# Mutating a helical minibinder against a SiaC family protein

The target is a SiaC family regulatory phosphoprotein domain-containing protein from Persicobacteraceae, and the sequence used may be just one domain of it.

Target sequence: MNDFYLKATAKTPEVRFESESGNFLFEGRSILENSVDFYKPLNEWLDSFLEVPTPKIHMDVKFEYFNTSSSKCLVEILRKLEKAHMSGKTKVHVDWYYEEEDEDMLDSGEDFRQIVNFPVQLCMMDDNY

Starting binder, 63 residues: DEEKERIKEEAMEELKEIYEEFMAEIEESSDGEERERRKRALRRLYRLLMITTYYDLLKKLYP

Predicted starting complex, target first:
Amino acid sequence: MNDFYLKATAKTPEVRFESESGNFLFEGRSILENSVDFYKPLNEWLDSFLEVPTPKIHMDVKFEYFNTSSSKCLVEILRKLEKAHMSGKTKVHVDWYYEEEDEDMLDSGEDFRQIVNFPVQLCMMDDNY
Amino acid sequence: DEEKERIKEEAMEELKEIYEEFMAEIEESSDGEERERRKRALRRLYRLLMITTYYDLLKKLYP
């Protein structure tokens, strides 16, 4: 099964979900008014991948910013990962990145960490040159 | 006022399934103080999503 890759734009993140490694990445900004259409192909890819997932999934979430429409899509993705984790098909780990000054991103990550059953690590990002 | 109530109901409907699925899982997979902490986090997230969803919908009507 092929990898899922989308190149970043000013309003959409880079998305790289690697089918052989189980390494997943979101990076950049997610600010489209209609994020459902943007994330729909990823959700379809993810549904197929999770039929027979890698033994481990590691996802890096490096959003600079995301809007409410994107938040709903992200929550749906995290729920799919949680079901797979709890079923024993895979072991999910998420690194949630936030910039030192970004209290909103940190608070969001903390809430997700409490809500989901898989480990979420909050990673401060202060080394952008 | 009727328009604002309709917008609030629309925001609630958009978020309902996600909230109920997570809440059911939290209740099934945890107990005691852990369950209560996770419920508080979910309710906090839901309130934030409701507020932003409401204002996003409102902004489409009154740019």

The site is mostly helical. It combines nonpolar target residues such as V75, F112 and I115 with charged ones such as K72, R79, E82 and D111, and includes loop residues E33, N34, V116 and N117. The binder meets it with two helices.

All structures and binding effects here come from computation, not measurement. Each candidate mutates the parent sequence, meaning the best binder so far, and is compared with it.

## Candidate 1: E25N+K59R

E25, in helix 1, rests against target M86 and hydrogen-bonds to target N117. K59, in helix 2, has no lasting contact. The pair is predicted to boost binding greatly and becomes the parent sequence.

N25 keeps M86 and hydrogen-bonds to target E82, while R59 forms a salt bridge with target E33. Removing a negative charge near E82 and engaging E33 could both help, but their contributions cannot be separated.

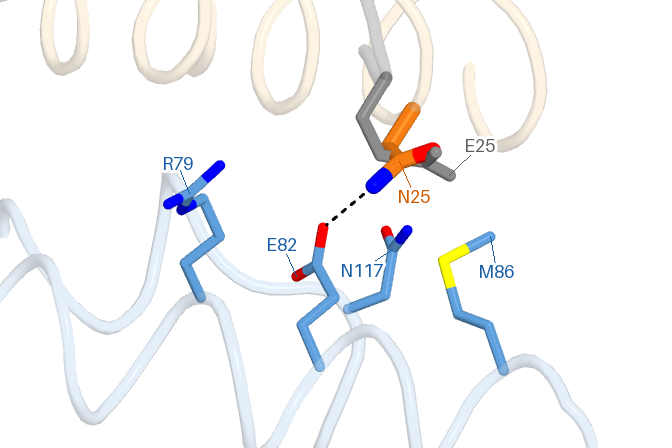
E25N with target R79, E82, M86 and N117; in the close-ups, the old side chain is gray, the new one orange and target residues blue. Throughout, dashed lines are the polar contacts of just the one model drawn; the text goes by what most predictions agree on, which may be fewer bonds.

## Candidate 2: F22T+L49Q

F22, in helix 1, lies against target R79, E82 and I115, and L49, in helix 2, against target S71, K72 and V75. The candidate is expected to reduce affinity and is dropped.

Neither new residue holds a contact, and the binder docks differently. Replacing two hydrophobic side chains with polar ones probably removes too much buried surface.

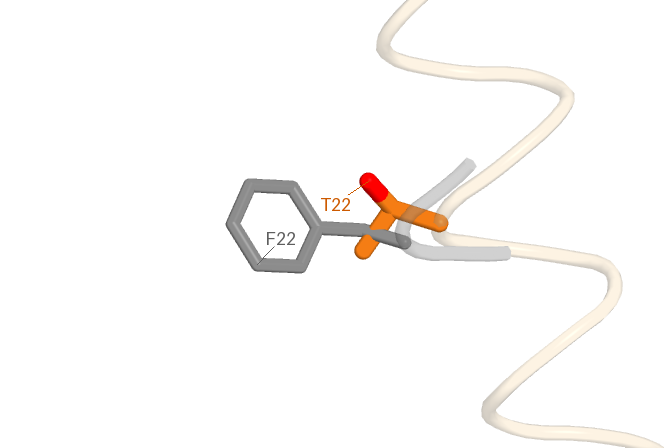
F22T, with the old binder laid onto the new pose and no target residue close enough to draw.

## Candidate 3: I18L+R44K

I18, in helix 1, touches target E76 and R79, and R44, in helix 2, pairs with target D111. These mutations are predicted to be tolerated, with no clear gain, so the parent sequence stays.

L18 keeps both neighbors, and K44 bridges to target D107 as well as D111. A few contacts shift elsewhere, but preserving hydrophobicity and charge seems sufficient here.

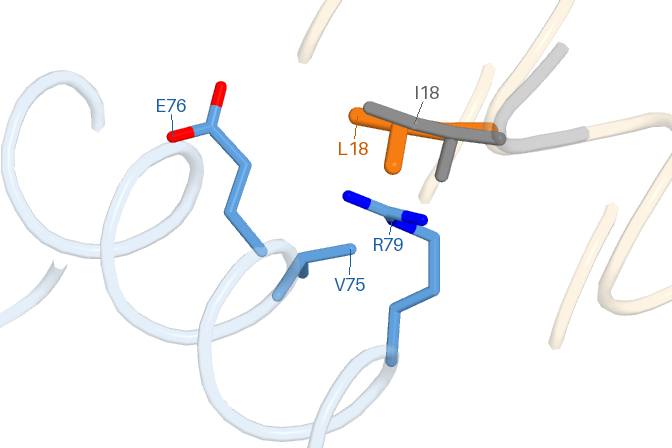
I18L with target V75, E76 and R79.

## Candidate 4: T52A+D56E

In helix 2, T52 hydrogen-bonds to target T68 and touches target S69, while D56 forms a salt bridge with target K72. The combination is predicted to improve binding and is carried forward.

A52 sits against T68 and K72. E56 keeps the salt bridge and reaches target V36, and binder L48 now meets T68. A smaller residue may let the helix settle closer while the longer acid extends its reach, though neither is tested alone.

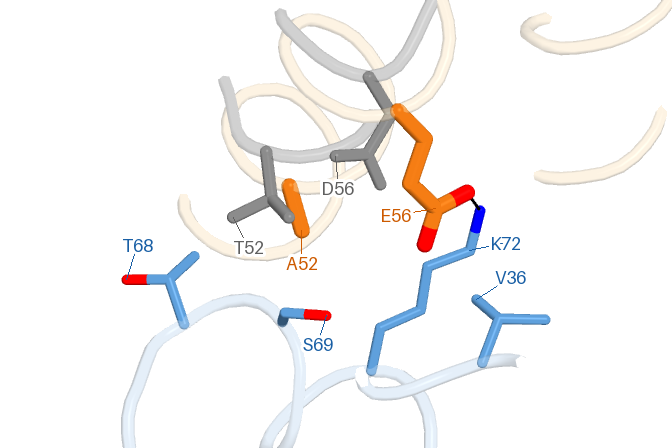
T52A+D56E with target V36, T68, S69 and K72.

## Candidate 5: E21W+R37H

E21, in helix 1, forms a salt bridge with target R79, whereas R37, in helix 2, only grazes target Q114. The candidate is predicted to be highly damaging and is discarded.

The binder adopts another pose, with neither new residue engaged. Trading the charge partner of R79 for a bulky ring is the likelier cause, although R37H may contribute.

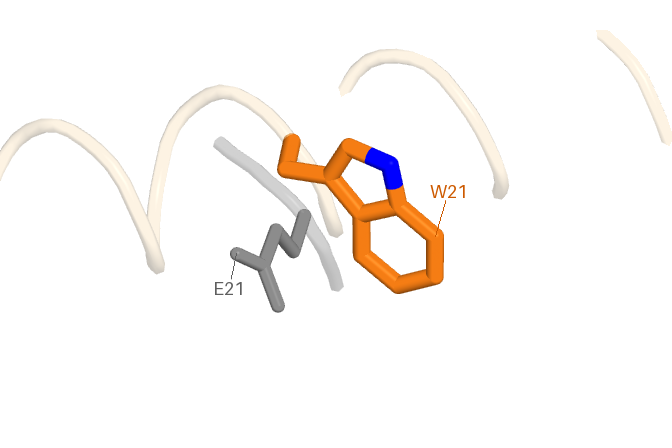
E21W, with the old binder laid onto the new pose and no target residue within drawing range.

## Candidate 6: A52L

A52 nestles against target T68 and K72. Leucine here is expected to reduce affinity sharply, so alanine stays.

L52 touches only T68, and the hydrogen bond from binder T53 to K72 disappears. This single mutation suggests that the space is too tight for a large side chain.

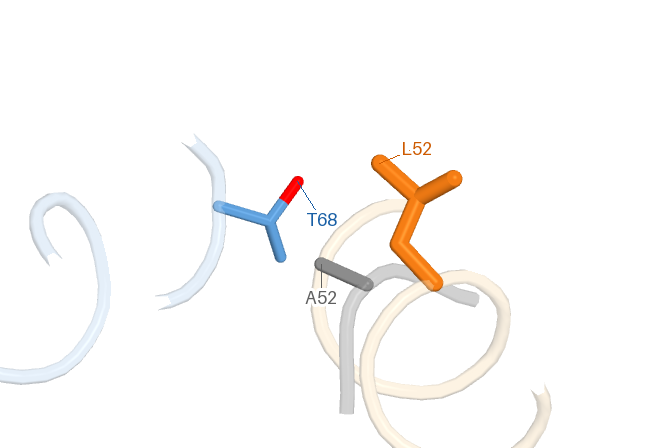
A52L with target T68, the old binder laid onto the new pose.

## Candidate 7: E56K+R59M

E56 touches target V36 and pairs with target K72. In this parent sequence, R59 only brushes target E33 and N34. The mutations are predicted to diminish binding and are not kept.

K56 makes only glancing contacts and M59 none that persist. The charge reversal removes a salt bridge and may repel K72, while methionine gives up any attraction to E33.

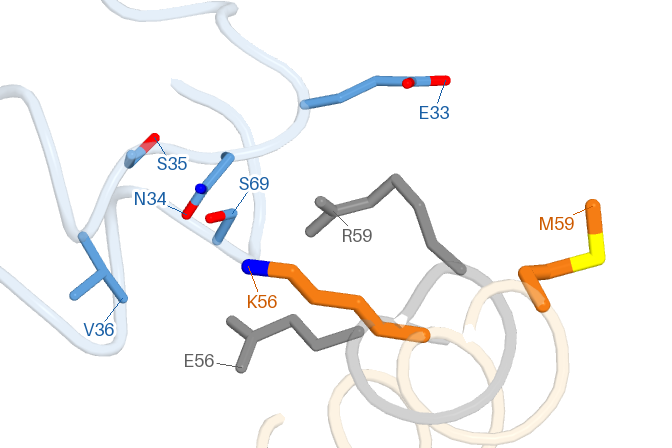
E56K+R59M with target E33, N34, S35, V36 and S69, the old binder laid onto the new pose.

## Candidate 8: L42N

L42, in helix 2, leans on target I115. Asparagine is predicted to impair binding severely and is rejected.

N42 loses that contact and the pose shifts. Helix 1 also suffers, with binder I18 and E21 losing target R79. The leucine appears to be a hydrophobic anchor that helps position both helices.

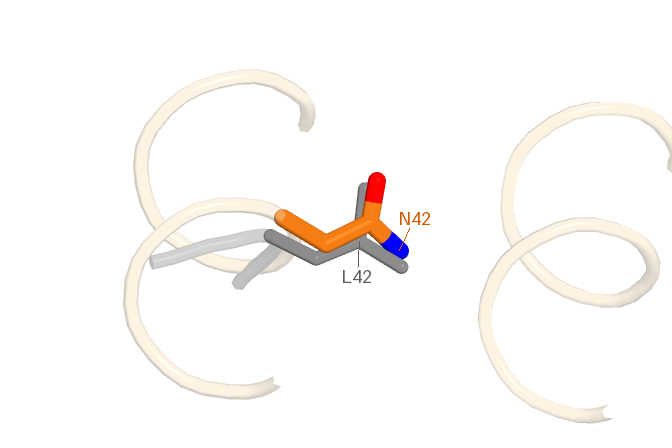
L42N, with the old binder laid onto the new pose and no target residue near enough to show.

## Candidate 9: F22Y+R38W

F22 contacts target R79, E82 and I115. R38, in helix 2, hydrogen-bonds to target N117 and the backbone of target Q114, I115 and V116. The pair is predicted to be very damaging and is set aside.

No reliable binding arrangement emerges, so new contacts cannot be read. Tryptophan is unlikely to reproduce arginine's hydrogen bonds, and the tyrosine hydroxyl may also fit poorly.

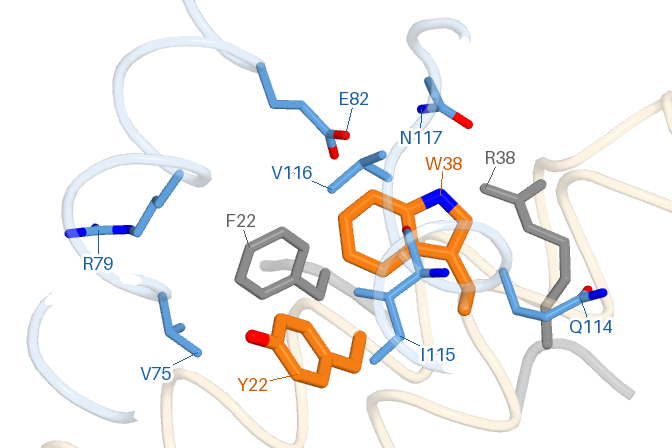
F22Y+R38W laid onto the earlier design's pose, with target V75, R79, E82, Q114, I115, V116 and N117.

## Candidate 10: L49M

L49 rests on target K72 and V75. Methionine is expected to enhance affinity, and this candidate becomes the parent sequence.

M49 has the same partners. Binder L45 gains target D111 and binder I51 gains target T68, while a few other contacts lapse. The contacts give no clear explanation, but a flexible, unbranched hydrophobic chain may fit this surface better.

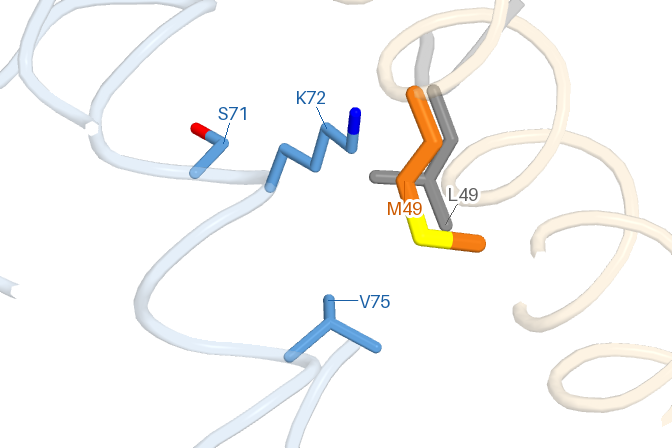
L49M with target S71, K72 and V75.

## Candidate 11: E17I+A41V

E17, in helix 1, lies at the fringe of target R79, and A41, in helix 2, sits against target D111 and Q114. Together the mutations are predicted to diminish binding markedly, and they are dropped.

I17 is unengaged. V41 adds target I115, but binder E21 loses its salt bridge with target K83, and contacts at binder positions 51 and 52 lapse. Valine may wedge the helix outward, or the lost acid near R79 may matter.

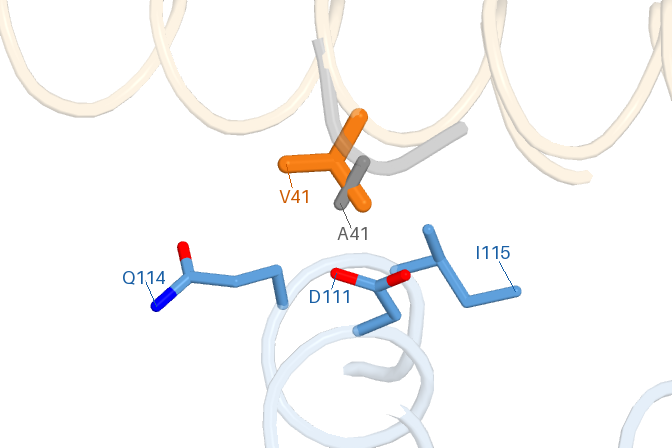
A41V with target D111, Q114 and I115.

## Candidate 12: D1S+L42N

D1, at the binder's N-terminus, has no stable target contact, and L42 touches target I115. A large loss of affinity is expected, leaving the parent sequence unchanged.

S1 remains unengaged and N42 scarcely reaches I115. Since L42N alone is predicted to be damaging in candidate 8, it probably explains this result too.

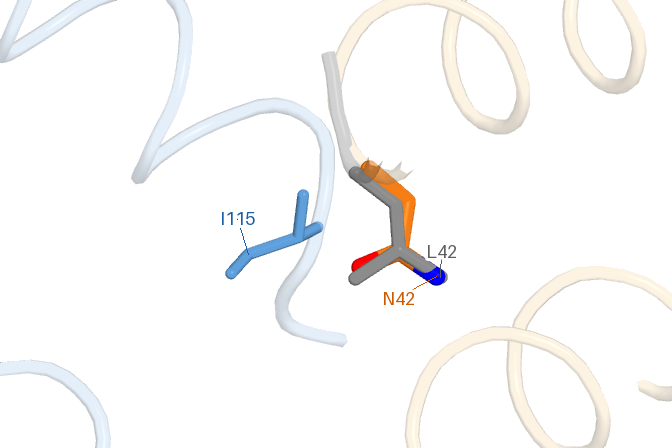
L42N with target I115.

## Candidate 13: R38Q+L42V

R38 hydrogen-bonds to target N117 and the backbone of target Q114 and V116, while L42 meets target I115. The candidate is predicted to impair binding strongly and is not retained.

Q38 keeps only Q114, and V42 still touches I115. Both are shorter than the originals, so lost hydrogen bonds and looser packing are each plausible causes.

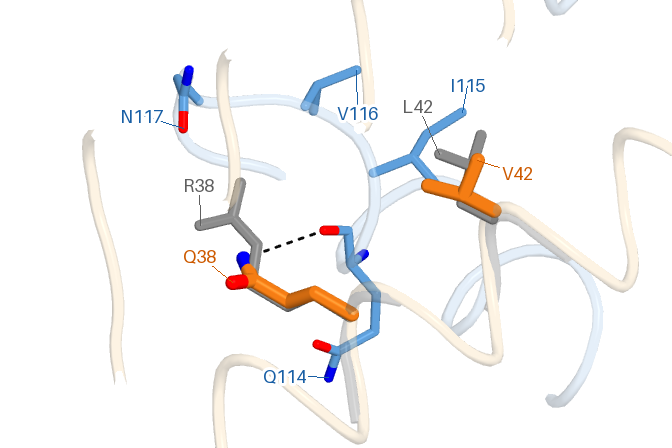
R38Q+L42V with target Q114, I115, V116 and N117.

## Candidate 14: R38S+A52I

R38 holds the target segment from Q114 to N117, and A52 adjoins target T68 and K72. This pair is predicted to be severely damaging and is discarded.

The binder relocates, leaving S38 without a partner and I52 against target I115. Serine is probably too short to replace arginine, and isoleucine may crowd position 52 as leucine seems to.

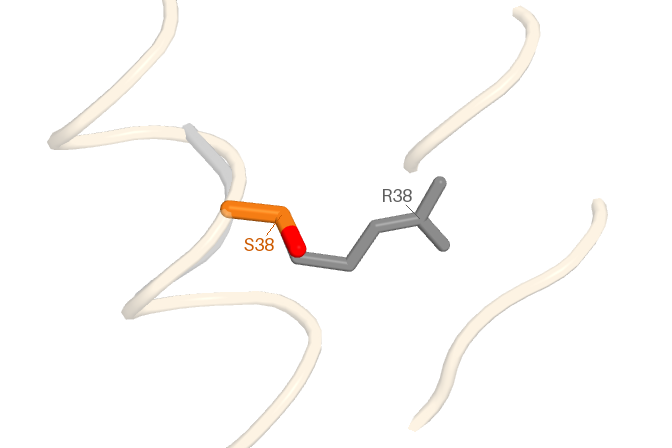
R38S, with the old binder laid onto the new pose and no target residue close enough to draw.

## Candidate 15: I26R

I26, in helix 1, makes only slight contact with target Q114 and I115. Arginine is expected to reduce affinity substantially, so isoleucine remains.

R26 hydrogen-bonds to the backbone of target V116. However, binder R38 loses its bonds to V116 and target N117, and binder S29 also loses N117. The new arginine seems to compete with R38, disrupting more than it adds.

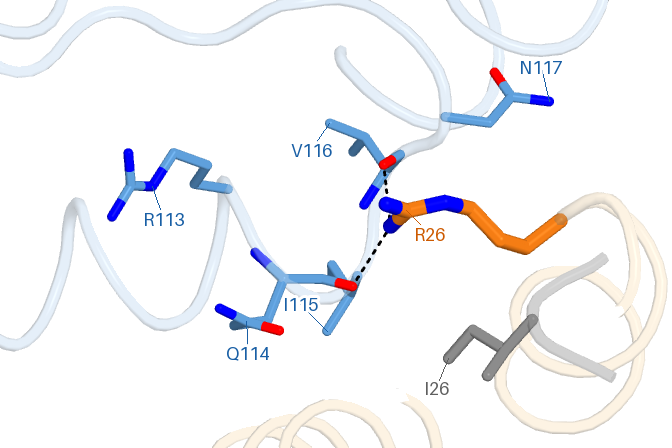
I26R with target R113, Q114, I115, V116 and N117.

## Candidate 16: A41E+L42I

A41 touches target D111 and Q114, and neighboring L42 touches target I115. The mutations are predicted to diminish binding greatly and are not carried forward.

Both positions disengage as the binder docks another way. Glutamate would bring bulk and a like charge next to D111, and isoleucine's different branching may also be unsuitable.

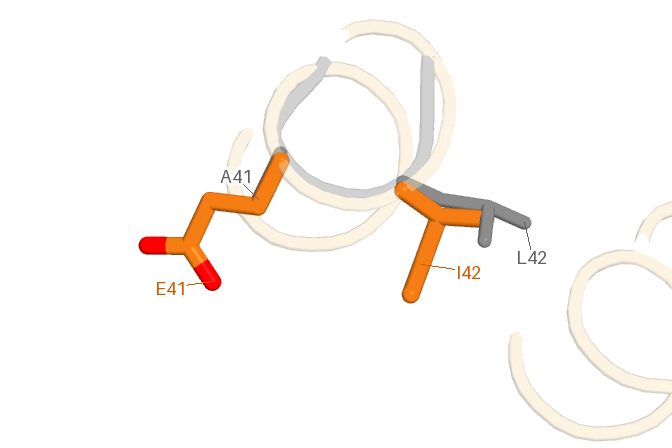
A41E+L42I, with the old binder laid onto the new pose and no target residue within drawing range.

## Candidate 17: E17D+M49V

E17 skims target R79, and M49 covers target K72 and V75. The candidate is predicted to impair binding, and the parent sequence stands.

Both positions keep their partners, though binder I51 loses target T68. The contacts explain little. Valine may fill the space less well, and both new residues favor helices less than the old ones.

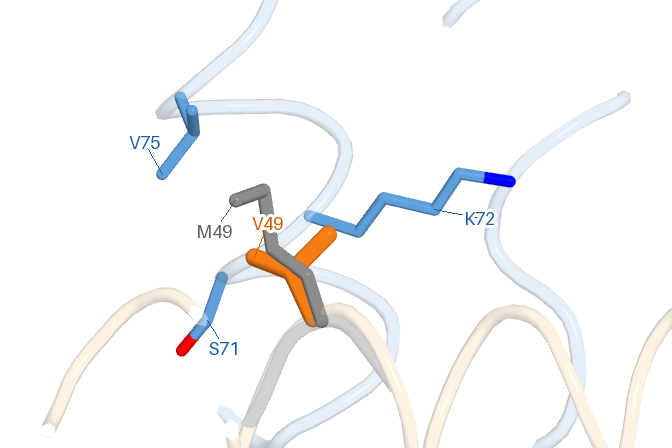
M49V with target S71, K72 and V75.

## Candidate 18: M49D

M49 spans target K72 and V75. Aspartate is predicted to be strongly damaging, so methionine is kept.

D49 touches K72 without forming a salt bridge and loses V75, and binder I51 and A52 each lose a contact. Despite the nearby positive charge, this position appears to need a hydrophobic side chain.

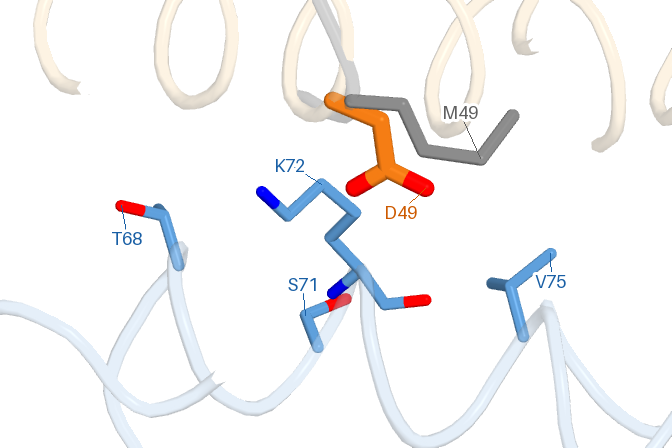
M49D with target T68, S71, K72 and V75.

## The resulting design

The best design is candidate 10, which carries E25N+L49M+T52A+D56E+K59R. It is predicted to bind far better than the starting binder, with a confidently modelled interface.

Final sequence: DEEKERIKEEAMEELKEIYEEFMANIEESSDGEERERRKRALRRLYRLMMIATYYELLRKLYP

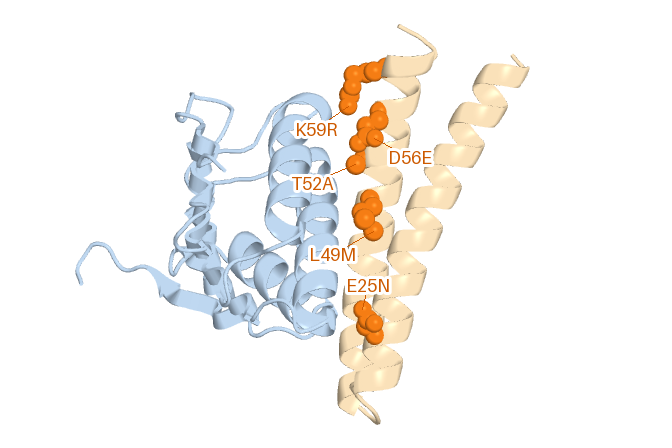
The whole final complex, with the target pale blue, the binder pale orange and side chains that differ from the start as orange spheres.

## What this target wants from a binder

The predictions favor a hydrophobic center over target V75, F112 and I115, supplied by binder F22, L42, L45 and M49. Single mutations support leucine over asparagine at 42, and methionine over leucine or aspartate at 49. They also support alanine over leucine at 52, beside target T68 and K72. Alanine looks preferable at 41 too, though that evidence comes only from paired mutations.

Around this center, the favored design matches the target's polar groups. Binder R38 hydrogen-bonds to the target's Q114 to N117 segment, and every candidate replacing it is predicted to bind much worse, although each has a second mutation. Binder E21 pairs with target R79 and K83, R44 with target D111, and E56 with target K72. Binder N25 and R59, introduced together, hydrogen-bond to target E82 and the backbone of target E33. Leucine at 18 and lysine at 44 are predicted to be tolerated as a pair.

The predictions argue against polar residues in the hydrophobic center, bulk at 41 or 52, like charges facing target K72 or D111, and an arginine at 26 that competes with binder R38.